# Antibody Fv variants against 6-carboxy-5,6,7,8-tetrahydropterin synthase

The target is 6-carboxy-5,6,7,8-tetrahydropterin synthase from Maricaulaceae.

Target sequence: MMLISAQVNIEAAHFTPFGADDDARRQIHGHSYLVRAWVAAEPGVEDLDRLRDDLTTVAQPLDHALLNEVEGLAGPSMEAIADFVAQRLAPLWPGLRKVSVARPTLGYEVIRELV

Starting Fv, numbered sequentially along each chain: VH: EVQLVQSGAEVKKPGASVKVSCKASGYTFTESNIHWVRQAPGQGLEWIGMIKANNGDTTYRRKFQGRVTMTADTSTSTVYMELSSLRSEDTAVYYCARPYHIPGRFTGFGYWGQGTLVTVSS VL: DVQVTQSPSSLSASVGDRVTITCRSSQSAQFMGLHQRLSWYLHKPGKAPQLLIYEASTRYSGVPDRFSGSGSGTDFTLTISSLQPEDFATYYCQQGGIGVYTFGQGTKVEIK

Backbone model:
Amino acid sequence: MMLISAQVNIEAAHFTPFGADDDARRQIHGHSYLVRAWVAAEPGVEDLDRLRDDLTTVAQPLDHALLNEVEGLAGPSMEAIADFVAQRLAPLWPGLRKVSVARPTLGYEVIRELV
Amino acid sequence: EVQLVQSGAEVKKPGASVKVSCKASGYTFTESNIHWVRQAPGQGLEWIGMIKANNGDTTYRRKFQGRVTMTADTSTSTVYMELSSLRSEDTAVYYCARPYHIPGRFTGFGYWGQGTLVTVSS
Amino acid sequence: DVQVTQSPSSLSASVGDRVTITCRSSQSAQFMGLHQRLSWYLHKPGKAPQLLIYEASTRYSGVPDRFSGSGSGTDFTLTISSLQPEDFATYYCQQGGIGVYTFGQGTKVEIK
Repeated sequence: MMLISAQVNIEAAHFTPFGADDDARRQIHGHSYLVRAWVAAEPGVEDLDRLRDDLTTVAQPLDHALLNEVEGLAGPSMEAIADFVAQRLAPLWPGLRKVSVARPTLGYEVIRELV
Repeated sequence: EVQLVQSGAEVKKPGASVKVSCKASGYTFTESNIHWVRQAPGQGLEWIGMIKANNGDTTYRRKFQGRVTMTADTSTSTVYMELSSLRSEDTAVYYCARPYHIPGRFTGFGYWGQGTLVTVSS
Repeated sequence: DVQVTQSPSSLSASVGDRVTITCRSSQSAQFMGLHQRLSWYLHKPGKAPQLLIYEASTRYSGVPDRFSGSGSGTDFTLTISSLQPEDFATYYCQQGGIGVYTFGQGTKVEIK
């Protein structure tokens, strides 16, 4: 049993709808995210390329998006991004074991493990 | 075929509330946001707010904050907009709308309800 | 708040004329260096608005190629290259800013 993995970079932004000031003015925060997925499988060139292609496709709605308005995303958090990707990748890859979302410049990572 | 079908016209007195419904069909209801837009007589289009159908999260234009409430009922694929403390200037045709869907992008409102006339008169 | 201003407020034209409508936003519509969050609509009395253009220049499905959009940042233009009788309507631009979706005041196009 081997784990295979692929990763994709996304750029996304979000705003906070409320703060101490209820003025209509909002602040937008932009971040780079590294999204990775691991699947239990026998490795092969087609399997690795397909995993990368599938990961890219399911993450594409997040790339260069305002996360607050992305349909199907629970919120503009790393946890919500991980769940969004896992939910859409799992039907394509029954062996999906985990998805991670990282902010590499900060060294932060959220890992969603699947049972 | 995407359809948004709204409730019928309403006549209200100042100070009352109105609740307009928008029933969605032809797509997976929880996969789209619903927006509300109005047009008062002789005026242009005015965005009121939006609701995420998947979790009920809302964003309202500041002008309407405190007077508008939007809710979603996933069991009936229906969104509601309630406007309280009505005034004569709230007389308008109210539309629900949803974006034309390109994942991750705001593409304008490709689908519209037929409109609901709300008349506020003493 | 984002202010969106169209020019002119109204115009009269003949069938076959080239018509130009401008839209100016108080804040840039460009998002993340890529997307212009600006749309154009056609609105006729008694009907719901119809999307014409999104992302400043992309025609919505089924929209005739006589409709074109251009511009970036704060200044945008809708052009109708050869006005048809069915193009008599009010036109709106809309900016999809930071969680607020602001319409211009509209431009009424009347056929002579």

Every binding outcome is a prediction drawn from a modeled structure, and neither is measured.

## CDR-H2 and the CDR3 loops

Round 1 tests VH N54I in CDR-H2, where the asparagine only grazes target G72 and L73. The variant is predicted to be a stronger binder than the starting Fv and becomes the baseline. The isoleucine rests against target G72 and A74, and VH N55 also settles onto A74. These small loop residues probably offer a surface that suits a nonpolar side chain better than an amide.

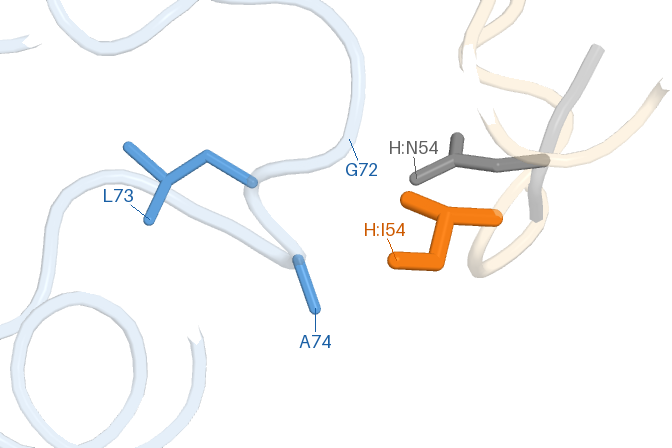
VH N54I beside target G72, L73 and A74, with the old side chain gray, the new one orange and target residues blue. The close-ups each come from a single predicted structure, whose polar contacts are dashed; the discussion ignores those that don't recur across predictions.

Round 2 combines VH K52L+F106H. In CDR-H2, K52 hydrogen-bonds to the backbone of target N68, V70 and L73, while F106 in CDR-H3 lies against target E69. Engineered into the baseline, the pair loosens predicted binding and is dropped. Both new side chains make only glancing contact, and VH N33 loses a backbone hydrogen bond with target E71. Leucine's inability to donate side-chain hydrogen bonds is a plausible cause, though this round cannot separate the mutations.

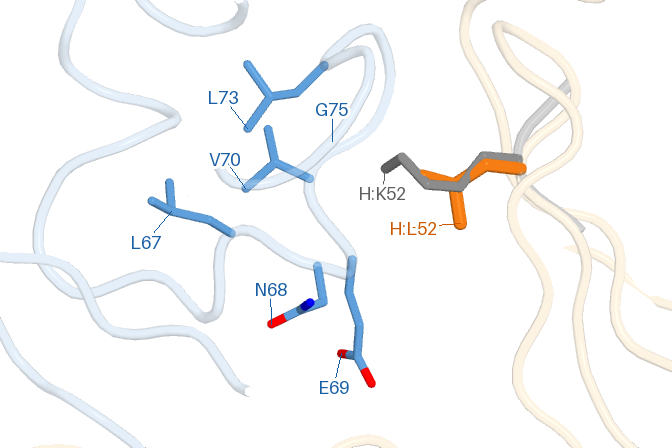
VH K52L with target N68, V70, L73 and their neighbors.

Round 3 takes VH F106H alone, again replacing the ring that meets target E69. The mutation neither helps nor hurts modeled binding and is not kept. The histidine skims E69, and VL H35 gains a hydrogen bond to the target H64 backbone. This tolerance points to VH K52L as the likely liability in round 2.

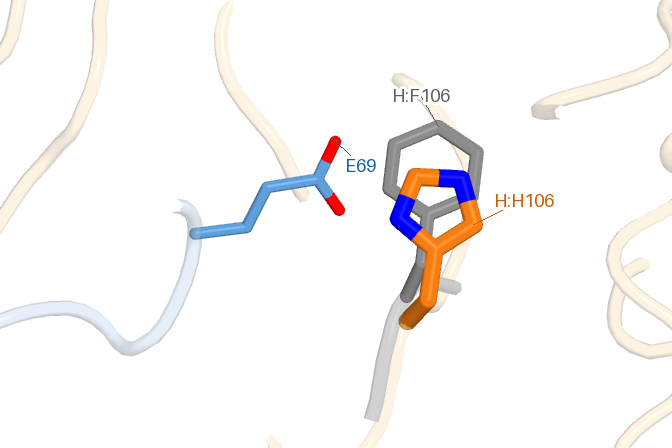
VH F106H next to target E69.

Round 4 pairs VH F106R + VL G99D, changing the same phenylalanine and a CDR-L3 glycine that brushes target F15 and L66. The pair counts as a large loss for predicted binding and is discarded. The complex cannot be modeled reliably, so contacts offer no explanation, and neither new charge can be singled out.

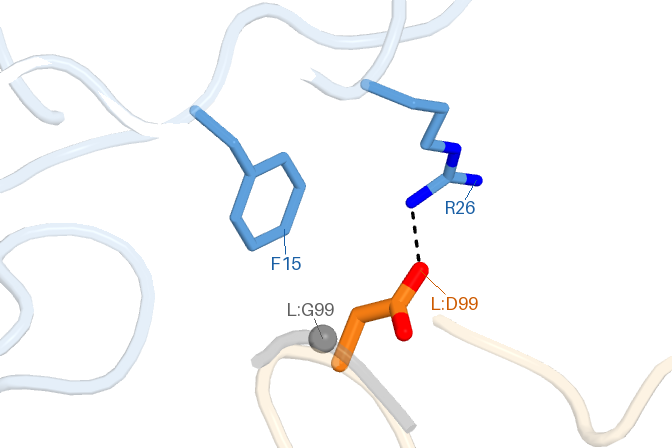
VL G99D with target F15 and R26.

## CDR-L1 and the base of CDR-H3

Round 5 introduces VH P99W + VL M32N. The CDR-H3 proline has marginal contact with target E71, and the CDR-L1 methionine lies across target E11, A12 and H64. Against the baseline, the variant ties on predicted affinity and is set aside. The tryptophan leans on target E69, and VH R98 gains a salt bridge to target E71, but the asparagine keeps only a light touch on H64. Gains in VH may offset losses in VL.

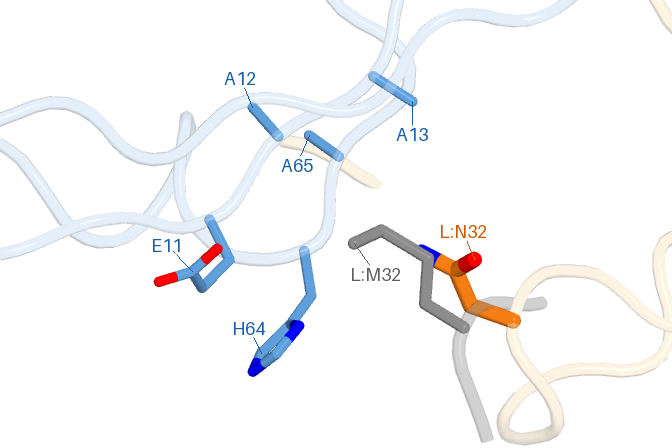
VL M32N near target E11, A12 and H64.

Round 6 makes VL F31P in CDR-L1, removing a ring seated on target A13, A65 and L66. This variant is a weaker predicted binder, so the baseline stands. The proline scarcely reaches target I28, and VL M32 moves from target E11 and A12 to I28. Proline probably cannot cover this nonpolar patch and may also reshape the loop.

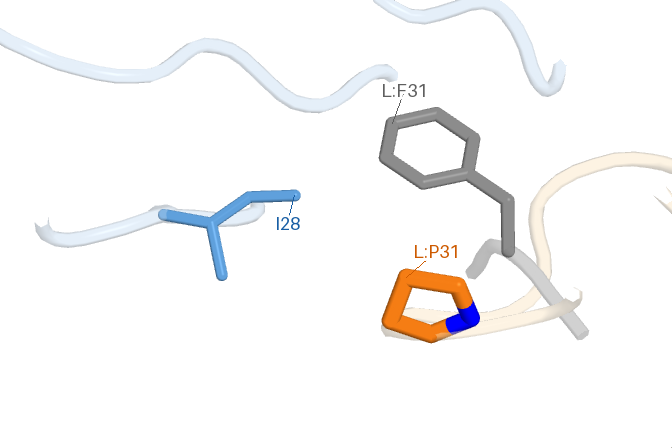
VL F31P near target I28, with the old binder superimposed on the new pose.

Round 7 tests VL M32F, replacing the methionine that covers target E11, A12 and H64. Placed in the baseline, the mutation preserves modeled binding and is not adopted. Phenylalanine retains those contacts and adds target A13, suggesting that either large nonpolar side chain serves this surface.

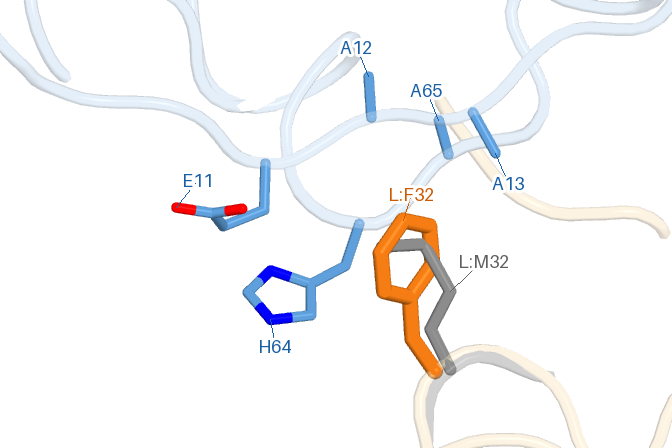
VL M32F with target E11, A12, A13 and H64.

Round 8 evaluates VH P99K, at the proline on the fringe of target E71. The mutation helps predicted binding and joins the baseline. The lysine itself only brushes target E69 and E71. Elsewhere, VH N33 closes against E71, and VL F31 and H35 gain contacts with target H64, while VH S32 and N55 lose hydrogen bonds and VH P103 leaves target P61. A positive charge near the glutamates may be favorable, or removing proline may let the loop adjust.

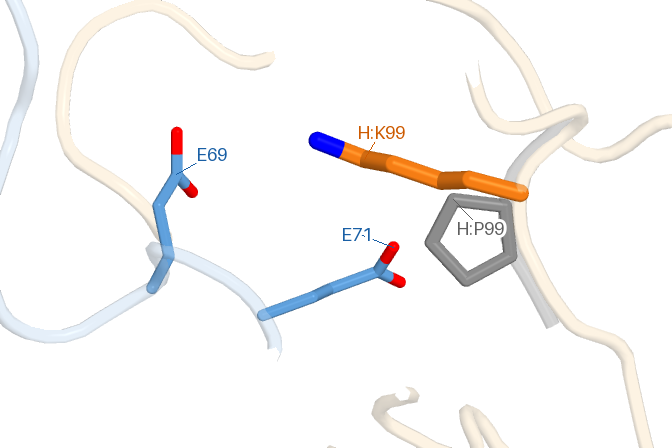
VH P99K near target E69 and E71.

## The CDRs around target H64 to L73

Round 9 examines VH N33H in CDR-H1. The asparagine hydrogen-bonds to the target E69 backbone and engages target E71 through packing and a backbone hydrogen bond. The mutation rates as a heavy loss for predicted binding and is rejected. Histidine still lies against both glutamates but without those bonds, and VH K52 loses its bonds to target V70 and L73. The bulkier ring appears to disrupt a closely fitted polar network.

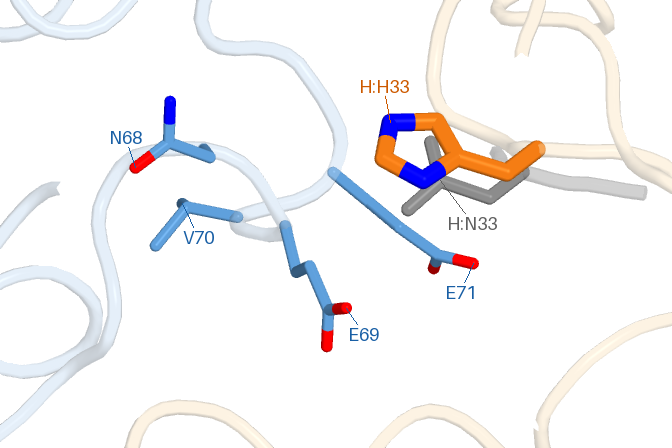
VH N33H beside target N68 through E71.

Round 10 tests VL H35R in CDR-L1, where the histidine rests on target H64 and hydrogen-bonds to its backbone. The variant matches the baseline on computed affinity and is not retained. Arginine finds no lasting target contact, while VH P103 returns to target P61. The histidine's contacts seem dispensable or easily compensated.

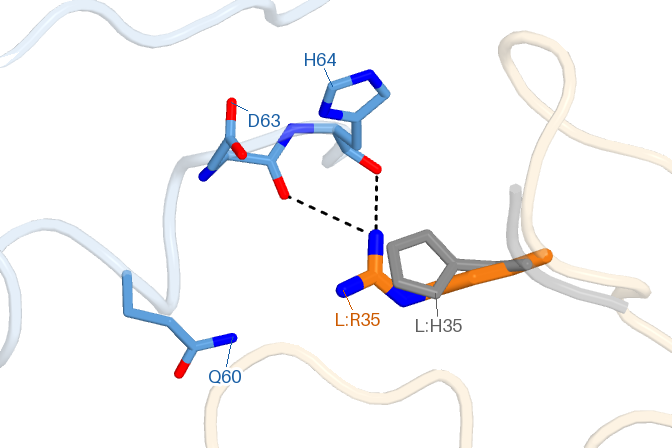
VL H35R with target Q60, D63 and H64.

Round 11 makes VH K52R, exchanging the lysine bonded to the backbone of target N68, V70 and L73. The variant is predicted to bind more weakly than the baseline and is dropped. Arginine keeps those bonds and presses against N68, while VH N33 loses its packing with target E71. Other contacts are gained, so the loss has no clear explanation, though the broader guanidinium group may fit less comfortably.

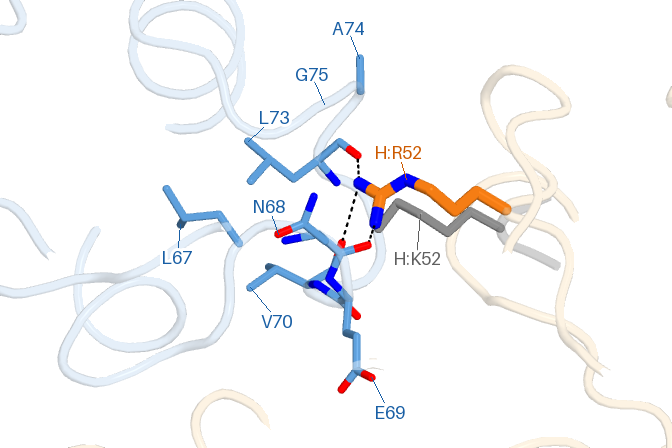
VH K52R among target N68, V70, L73 and adjacent residues.

Round 12 combines VH S32K + VL I98Q. In the baseline, the CDR-H1 serine only skims target E71, as the CDR-L3 isoleucine does target R26 and L66. Together the mutations tighten predicted binding, and both are carried forward. Contacts remain faint, with the lysine at E71 and the glutamine at target I28, and do not explain the gain. Attraction to E71 or a more polar rim could contribute, but neither mutation is tested alone.

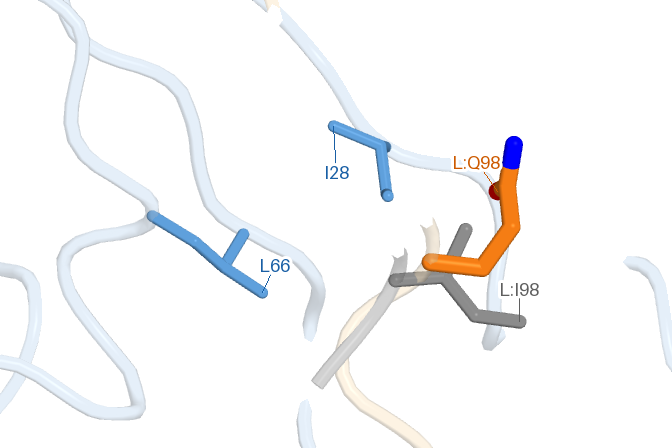
VL I98Q near target I28 and L66.

Round 13 evaluates VH K52W, at the lysine that now also packs against target N68 while bonding to the backbone of N68, V70 and L73. The mutation hurts modeled binding severely and is discarded. Tryptophan holds only N68, VH N33 loses its bond to target E69, and VH I54 lifts off target G72. The rigid, uncharged indole probably cannot serve the clustered backbone carbonyls and may crowd its neighbors.

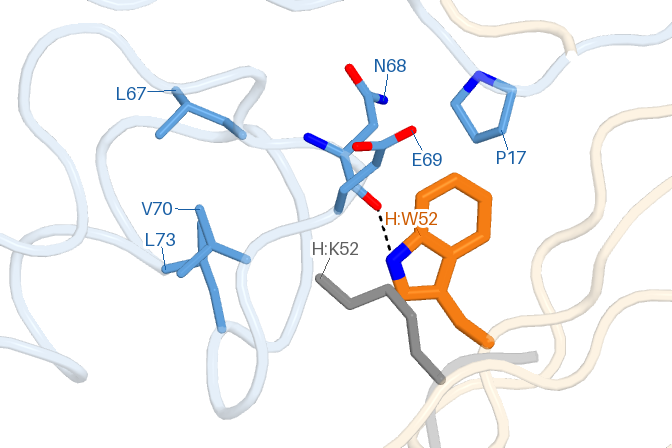
VH K52W with target residues including N68, V70 and L73.

Round 14 tests VL H35R+V100T. The histidine sits against target H64, and the CDR-L3 valine just reaches target R26. The pair is best described as neutral for predicted binding, leaving the baseline unchanged. Neither replacement stays in contact with the target, consistent with both positions being peripheral.

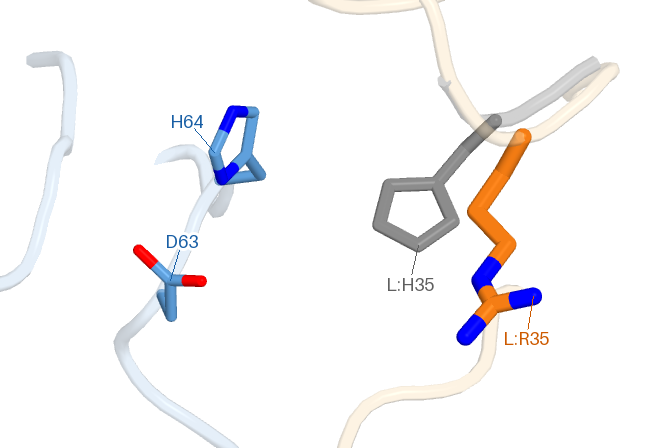
VL H35R beside target D63 and H64.

## The interface as a whole

The top-ranked variant comes from round 12, carries VH S32K+N54I+P99K and VL I98Q, and is predicted to bind far better than the starting Fv, with a confidently modeled interface.

Final Fv: VH: EVQLVQSGAEVKKPGASVKVSCKASGYTFTEKNIHWVRQAPGQGLEWIGMIKAINGDTTYRRKFQGRVTMTADTSTSTVYMELSSLRSEDTAVYYCARKYHIPGRFTGFGYWGQGTLVTVSS VL: DVQVTQSPSSLSASVGDRVTITCRSSQSAQFMGLHQRLSWYLHKPGKAPQLLIYEASTRYSGVPDRFSGSGSGTDFTLTISSLQPEDFATYYCQQGGQGVYTFGQGTKVEIK

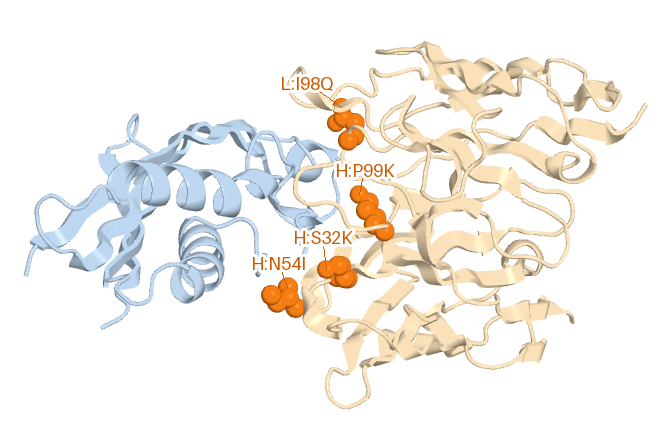
The final complex, with the target pale blue, the binder pale orange and side chains that differ from the start as orange spheres.

The predictions favor a precise polar fit to the target backbone from N68 to L73, supplied by lysine at VH 52 and asparagine at VH 33. Beside them, isoleucine at VH 54 suits target G72 and A74. VL R37 and Y101, though unvaried here, provide a salt bridge and a hydrogen bond to target E69. Lysine at VH 99 is favored near target E69 and E71, while VH K32 and VL Q98 are supported only as a pair.

On the light chain, the models prefer phenylalanine at VL 31 over target A65 and L66, and accept methionine or phenylalanine at VL 32. They argue against proline at VL 31, histidine at VH 33, the combination VH F106R + VL G99D, and every tested replacement of VH K52, even arginine with its matching charge.